Binder design against a Deinococcus YlxR domain-containing protein

The target is a YlxR domain-containing protein from Deinococcus, possibly just one domain of it.

Target sequence: MPLPTPTHVPERTCVACRRKRPQGELLRLTPQGQGWVVQQRNRTGRGLYVCADSPACWQEKPLRRAFRAQAGVVSALLQTHPTP

Starting minibinder sequence: SSRRALRLFRNAERLAVRYLKAGDRSNARAILDIMFEHLERHGVDVRDLRREIMRIYEKIMGTSSKRERDRLAKRVQKLFKKLKRRLERVLRNQ

The predicted pose of the binder on its target:
Amino acid sequence: MPLPTPTHVPERTCVACRRKRPQGELLRLTPQGQGWVVQQRNRTGRGLYVCADSPACWQEKPLRRAFRAQAGVVSALLQTHPTP
Amino acid sequence: SSRRALRLFRNAERLAVRYLKAGDRSNARAILDIMFEHLERHGVDVRDLRREIMRIYEKIMGTSSKRERDRLAKRVQKLFKKLKRRLERVLRNQ
């Protein structure tokens, strides 16, 4: 009898590369004030998700569809965000 | 890595100039804050130049003249060169 699959963690789609991944493998971005913040807790409202381990997903071009004029800011935020 | 720190600074600089020339208050402010935090994380003292840059930023956002915004953005670029030199010094000493 195989061991149970280890995750009941919901999957979300990375807005940059469009892959579905467990939520823990993604950074969650929520609006705050006039900008964006990385927020892992699921408090309120919708979040947008980006791969936490993929520099290619943090480039401006793949982020433009989701973030439009803010894609540059989001790219810079992701690239400078402290990561483990 | 030192190369990554400089690349991220140059990217932030490019974005800041773009948003300042567009008169985009919120995106310009956000990218400037990211730039200053990046520099501080690497041990660069930014206090004097941040004050000067933010004063010019407010002038940029207070004018409807594209020509004036472009002129003021060039002044900010000169201050970014000073910040880049400070970052280079810190990275060389690591």

Every structure and outcome here is a computer prediction, untested by experiment.

1. With Arg4→Tyr/Ser26→Val/Asn27→Asp/Arg41→Val in the binder, the modelled interaction gets much weaker. In the starting design, Arg4 and Arg41 hydrogen-bond to the backbone of the target's Gln79 and Thr80 respectively, Asn27 rests against its Gln70 and Val73, and Ser26 grazes its Gln34. The variant has no reliable placement on the target, so no single swap can be blamed. The starting sequence remains the working design.

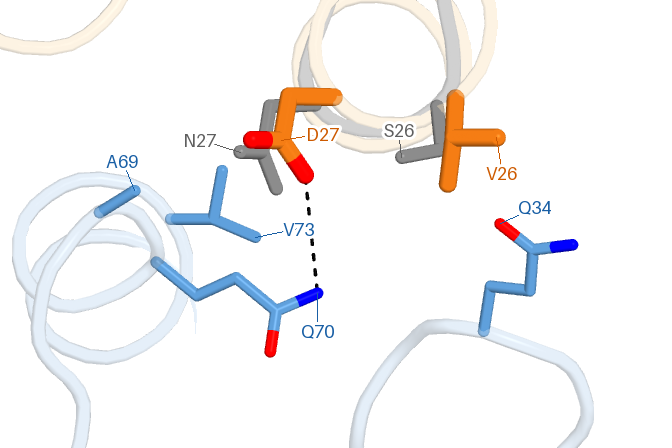
Asn27→Asp and Ser26→Val near the target's Gln34, Ala69, Gln70 and Val73, with old side chains gray, new ones orange and target residues blue. In every panel, a dashed line is a polar contact in that particular model; the text counts only contacts that most of the models share.

2. Ile34→Tyr, in the binder's second helix, is predicted to be very harmful and is dropped. Isoleucine nestles against Ala76, Leu77 and Thr80 on a target helix, whereas the tyrosine variant finds no convincing way to dock. A large ring with a polar tip probably fits poorly on this mostly nonpolar patch.

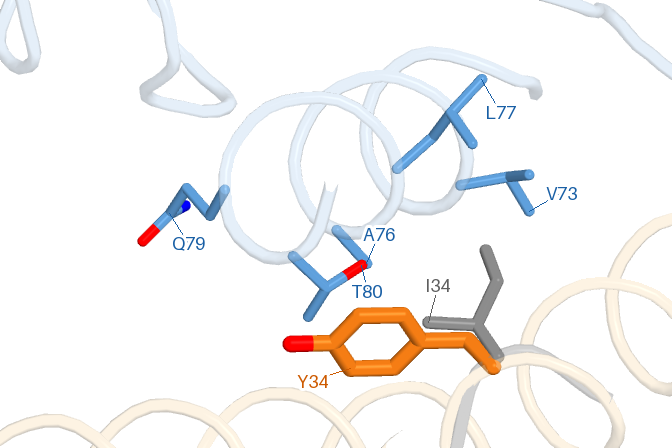
Ile34→Tyr, overlaid on the earlier pose, by the target's Ala76, Leu77 and Thr80.

3. Arg4→Lys, near the start of the first helix, appears harmless but brings no gain, so arginine stays. Lysine keeps the positive charge and only brushes the target's Gln79, giving up the hydrogen bond to its backbone. That bond seems to contribute little.

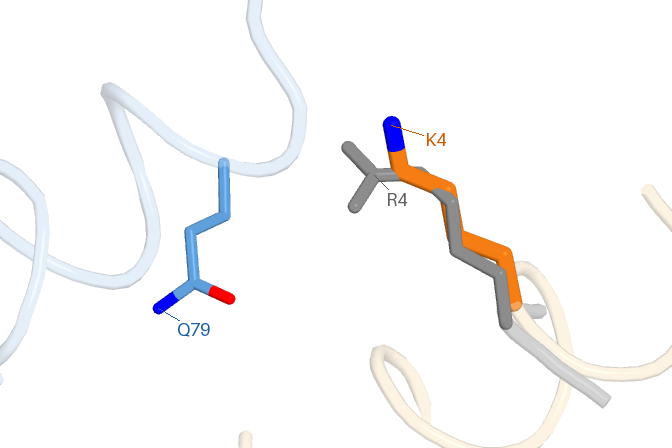
Arg4→Lys beside the target's Gln79.

4. The combination Arg4→Lys/Arg18→His/Ser26→Gln/Ala30→Ser ranks far lower and is discarded. The binder shifts, and although Gln26 now lies against the target's Gln34 and hydrogen-bonds to its backbone, much else loosens. Lys4 has no lasting contact, His18 lacks arginine's salt bridge to the target's Glu60, Ser30 hardly reaches the Val73 that alanine sat against, and the binder's Asn27 leaves Gln70. Lys4 was harmless alone, so suspicion falls on the other swaps.

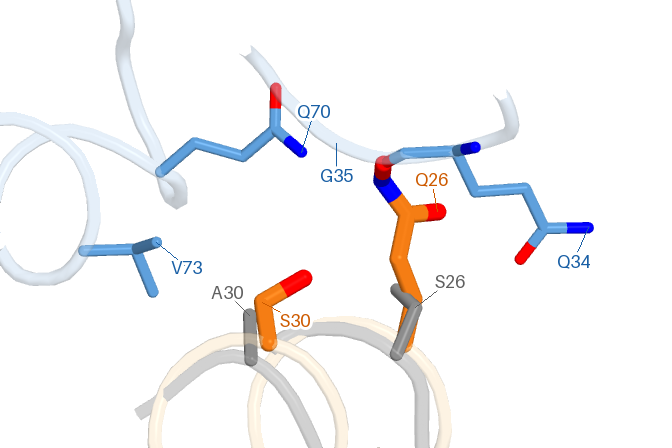
Ser26→Gln and Ala30→Ser near the target's Gln34, Gln70 and Val73.

5. Tyr19→His, in the first helix, makes the modelled interaction much weaker, and tyrosine is retained. Its ring covers the target's Val73, and it hydrogen-bonds to the backbone of the target's Ala69. With histidine, the complex has no dependable arrangement. The shorter, more polar side chain presumably cannot supply the same reach or nonpolar surface.

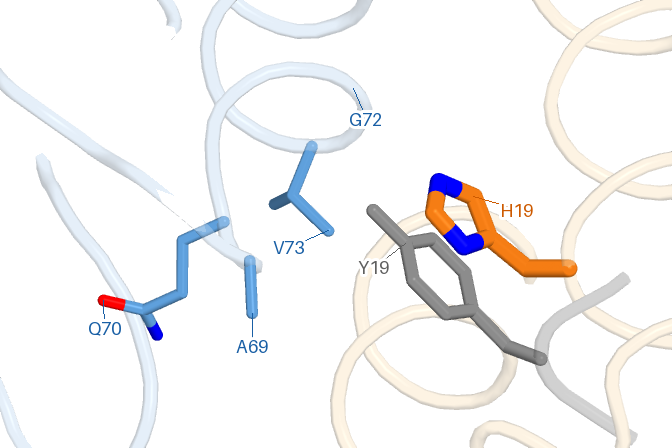
Tyr19→His near the target's Ala69, Gly72 and Val73.

6. After Ala30→Gly in the second helix, the design ranks lower, so alanine stays. Its methyl group sits against the target's Val73, which glycine scarcely touches. The binder's Arg18 also moves away from the like-charged Arg64 of the target, but any relief is not enough. Lost packing and glycine's tendency to loosen helices are both plausible causes.

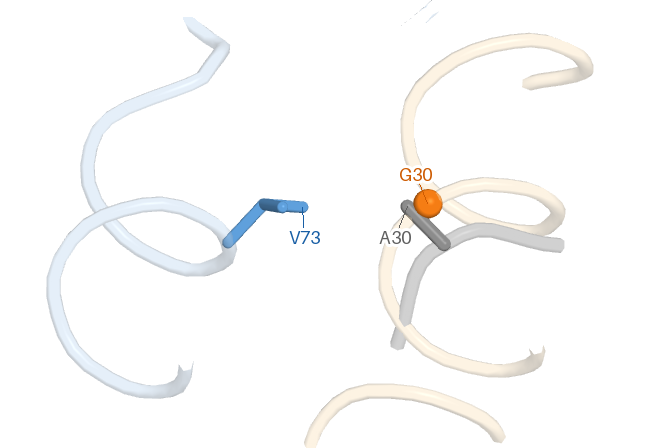
Ala30→Gly next to the target's Val73.

7. Asn11→Arg, in the first helix, is predicted to be harmful and is not kept. Asparagine only skims the target's Gln79, while arginine hydrogen-bonds to it, and the binder's Arg18 again leaves the target's Arg64. Both changes look favorable, so the contacts do not explain the result. An added hydrogen bond need not improve a design.

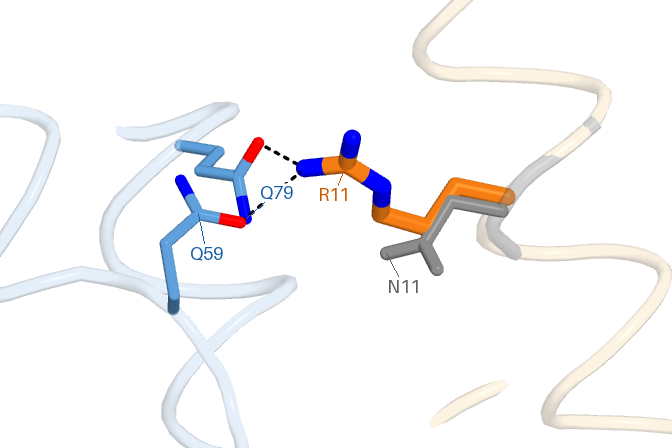
Asn11→Arg near the target's Gln59 and Gln79.

8. With Leu8→Ile/Ser26→Gly/His38→Phe/Asp70→Ala, the modelled interaction gets stronger, and this becomes the working design. In the second helix, Phe38 settles against the target's Thr80, which histidine hardly met. Ile8 keeps leucine's contact with the target's Gln79 but not with Thr80, Gly26 gives up a faint touch on its Gln34, and binder position 70 stays clear of the target. A nonpolar ring against threonine's methyl group is an appealing explanation, though this step cannot separate the swaps.

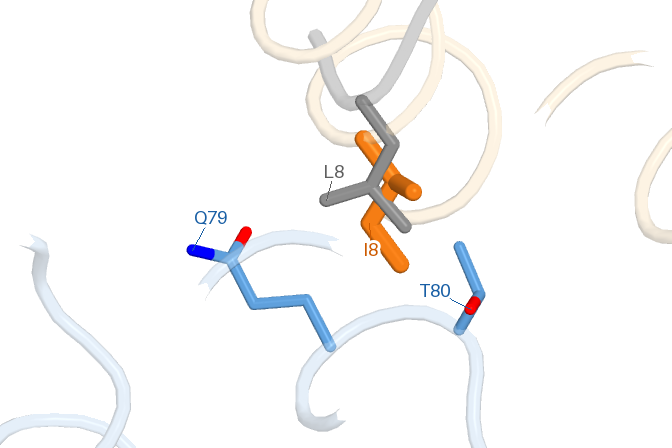
Leu8→Ile beside the target's Gln79 and Thr80.

9. Arg18→Met, in the first helix, ranks far below the working design and is set aside. Arginine forms a salt bridge with the target's Glu60, while methionine, long but uncharged, makes no lasting contact. The charge pair therefore seems important, and its loss may also have contributed in step 4.

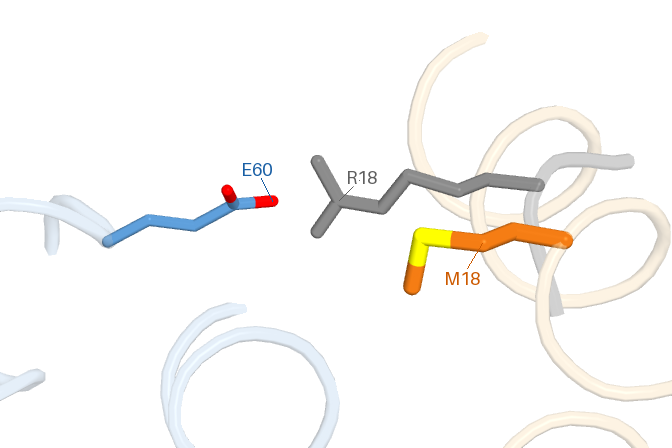
Arg18→Met opposite the target's Glu60.

10. Ile8→Met is predicted to be very harmful, leaving isoleucine in place. Methionine keeps the contact with the target's Gln79 and extends to its Thr80, much as the original leucine did. The contacts offer no explanation for so large a drop, and touching more of the target is evidently no guarantee of a gain.

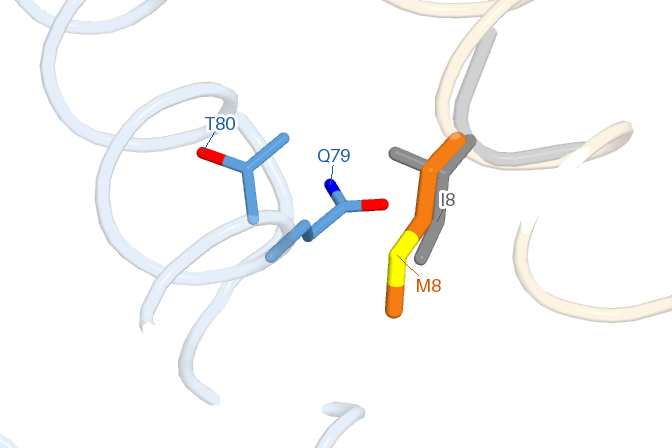
Ile8→Met against the target's Gln79 and Thr80.

11. Phe38→Glu weakens the modelled interaction and is rejected. Glutamate still lies against the target's Thr80, but the binder's Ile34 loses that residue, and its Arg41 loses both the hydrogen bond to the Thr80 backbone and a contact with the target's Pro82. The return of a salt bridge seen in the starting design, from the binder's Arg14 to Glu60, does not compensate. Phenylalanine may help seat its neighbors in a way that a flexible, charged side chain cannot.

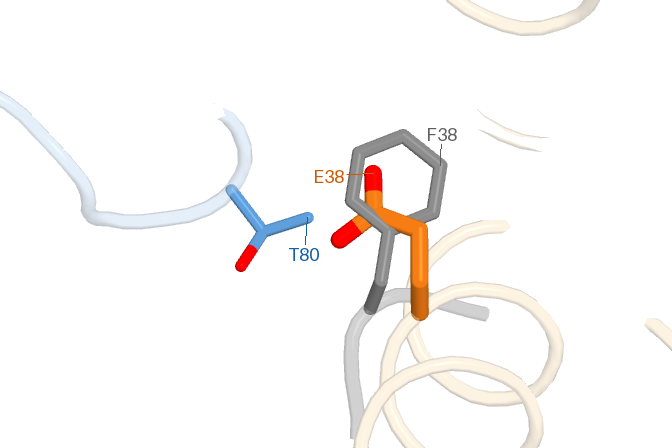
Phe38→Glu beside the target's Thr80.

12. Val76→Ala, in the binder's fourth helix, is predicted to be helpful and joins the working design. Neither side chain has a steady contact with the target, and the one change at the interface is that the binder's Tyr19 loses its hydrogen bond to the target's Ala69. The contacts do not account for the gain. Alanine favors helices more than valine does, so the effect may come through the binder's own fold.

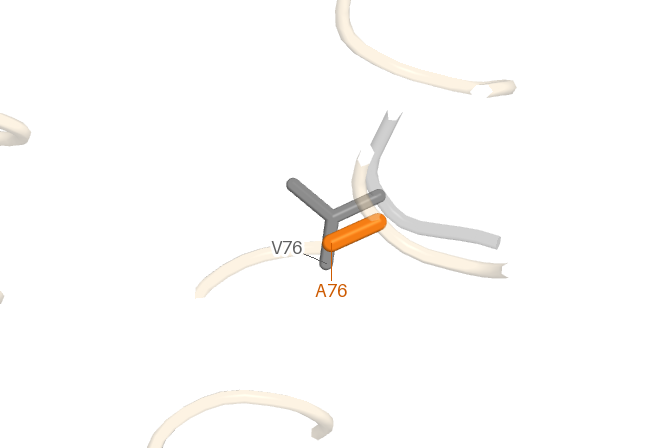
Val76→Ala in the binder, with no target residue near enough to draw.

13. Under Leu15→Lys/Arg18→Lys/Ile34→Phe/Phe38→Leu, the modelled interaction gets much weaker, and none of the swaps is carried forward. The original residues meet the target at Gly72 (Leu15), Glu60 (Arg18), Ala76, Leu77 and Thr80 (Ile34), and Thr80 again (Phe38). The variant cannot be placed with confidence. A ring at position 34 recalls step 2, and Lys15 brings charge to a nonpolar contact, but the cause is unresolved.

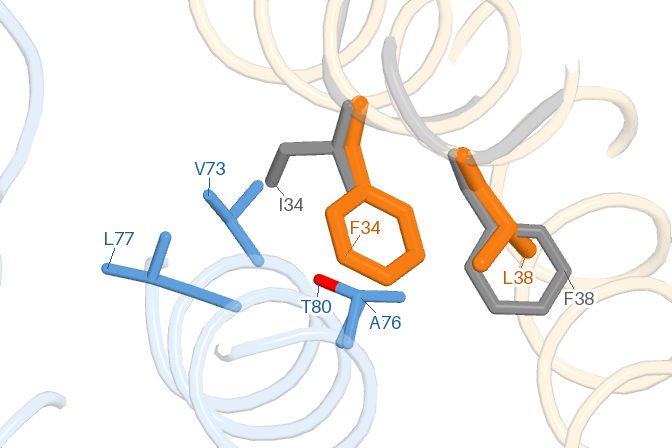
Ile34→Phe and Phe38→Leu, overlaid on the earlier pose, by the target's Ala76, Leu77 and Thr80.

14. Ile34→Thr ranks far lower, and isoleucine stays. Threonine has similar branching and still meets the target's Ala76 and Thr80, but it is shorter and more polar and no longer reaches Leu77. Together with step 2, this suggests that the patch needs a nonpolar side chain of closely matched size.

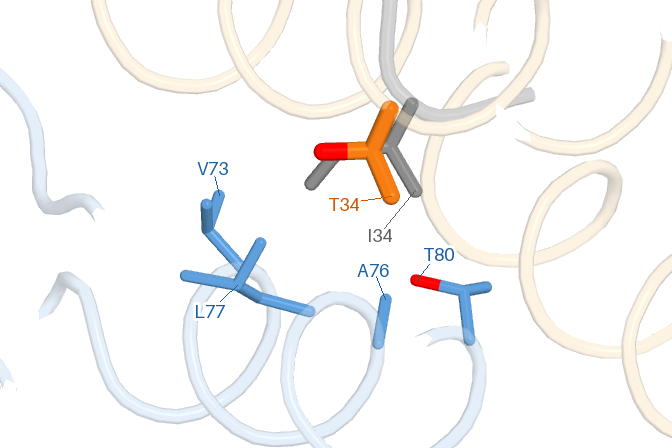
Ile34→Thr facing the target's Val73, Ala76, Leu77 and Thr80.

15. The set Phe38→His/Arg50→Lys/Gln77→Leu/Glu88→Lys is predicted to be harmful and is left behind. Binder positions 50, 77 and 88 have no regular contact with the target before or after. His38 only grazes the target's Thr80, and the binder's Ile34 loses that residue, as in step 11. The binder's Ile8 picks up Thr80 and its Tyr19 regains the bond to Ala69, without rescuing the design. Losing phenylalanine is the likeliest cause, though it is not isolated here.

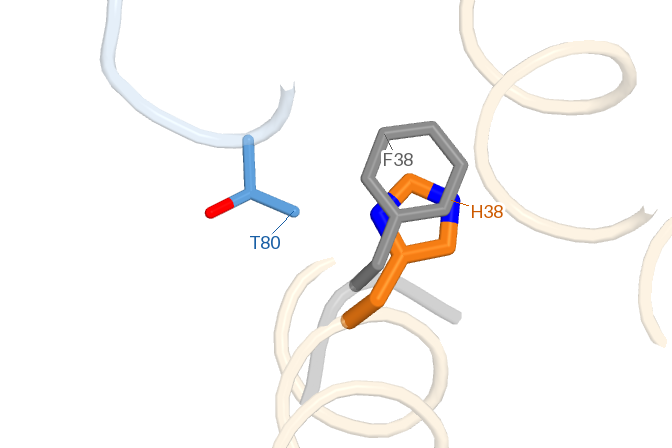
Phe38→His beside the target's Thr80.

16. Arg50→Lys alone, in the third helix, leaves the ranking about level, and the working design keeps arginine. Both residues are positive and neither engages the target, so this swap probably did not drive the decline in step 15. The binder's Arg4 loses its hydrogen bond to the target's Gln79 backbone, again at no evident cost.

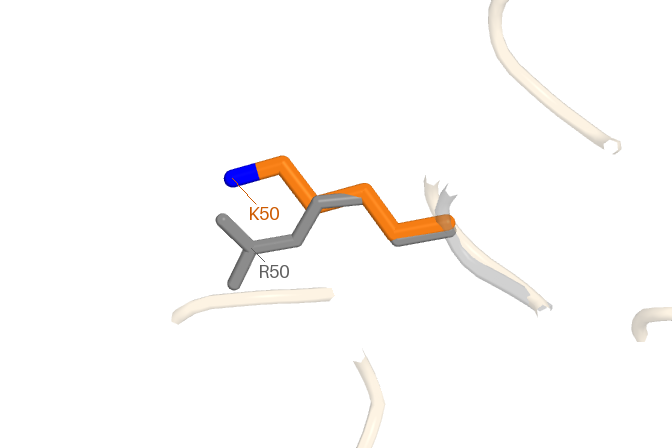
Arg50→Lys, with no target residue close enough to show.

17. With Ala12→Val in the first helix, the design ranks higher, and valine enters the working design. Alanine has no steady contact, whereas valine lightly touches the target's Ala76 and Thr80, the patch that the binder's Ile34 also covers. The extra nonpolar bulk may fill a small gap there, although the contact is faint. Arg4's hydrogen bond to the target's Gln79 is lost along the way.

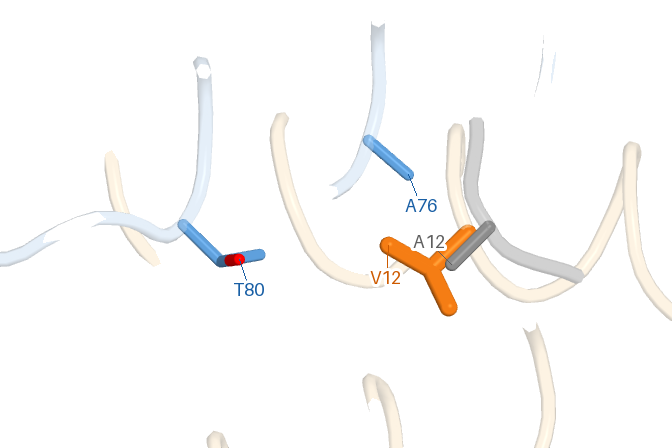
Ala12→Val near the target's Ala76 and Thr80.

18. Asn11→Ser is predicted to be harmless, with no advantage, so asparagine remains. In the working design Asn11 now hydrogen-bonds to the target's Gln79, which the shorter serine only just reaches. As in step 7, the presence of a bond from this position says little about the outcome.

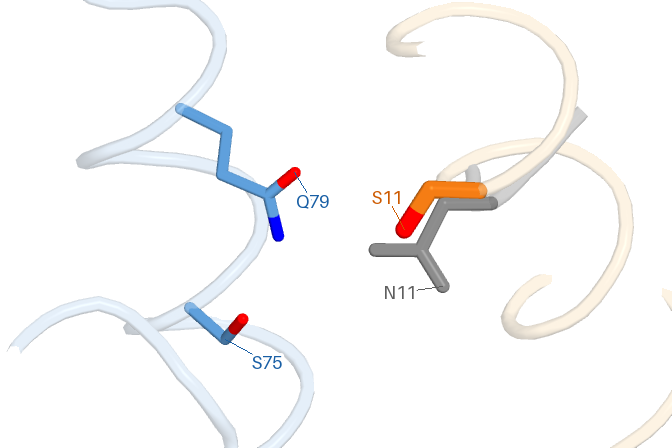
Asn11→Ser near the target's Ser75 and Gln79.

19. Asn27→Tyr, in the second helix, makes the modelled interaction weaker and is not adopted. Asparagine here hydrogen-bonds to the backbone of the target's Ala69 and rests on its Val73. Tyrosine loses both and leans on Ala69 and Gln70 instead. A compact amide seems to suit this spot better than a bulky ring.

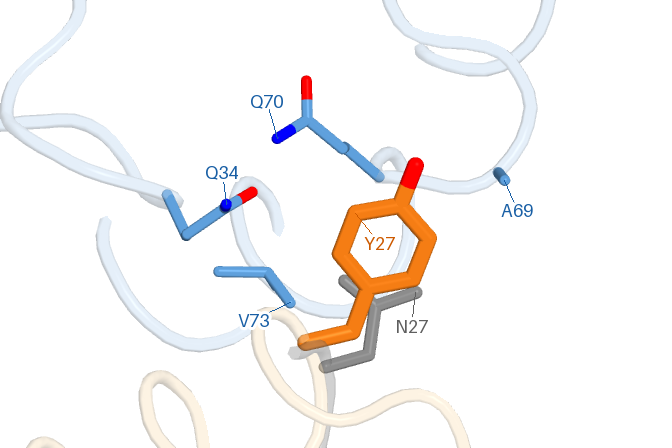
Asn27→Tyr among the target's Gln34, Ala69, Gln70 and Val73.

The best design overall is the one from step 17, which carries Leu8→Ile/Ala12→Val/Ser26→Gly/His38→Phe/Asp70→Ala/Val76→Ala. It ranks far above the starting design, and its interface is predicted with confidence.

Final sequence: SSRRALRIFRNVERLAVRYLKAGDRGNARAILDIMFEFLERHGVDVRDLRREIMRIYEKIMGTSSKRERARLAKRAQKLFKKLKRRLERVLRNQ

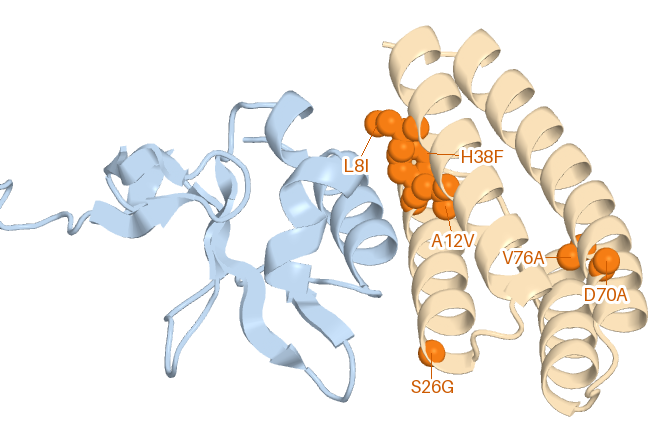
The final complex, with the target pale blue, the binder pale orange and side chains that differ from the start as orange spheres.

The predictions favor a binder whose first two helices cover the target's helical stretch from Gly72 to Thr80 with closely fitting, mostly nonpolar side chains. On the binder, that means Ile34 against Ala76, Leu77 and Thr80, Phe38 against Thr80, and both the Tyr19 ring and the Ala30 methyl against Val73. Leu15 lies over Gly72, though it is never varied alone. Valine is preferred to alanine at position 12, isoleucine to methionine at position 8 and, away from the interface, alanine to valine at position 76.

Around this core, the predictions favor the binder's Arg18 for its salt bridge to the target's Glu60, and its Asn27 for a compact fit at Ala69 and Val73. The binder's Arg41 holds the Thr80 backbone and Pro82, but its separate worth is untested. Hydrogen bonds to the target's Gln79 appear dispensable.

The swaps the predictions disfavor are an aromatic or a smaller polar residue at binder position 34, glutamate at 38, histidine at 19, glycine at 30, tyrosine at 27, arginine at 11 and loss of the positive charge at 18.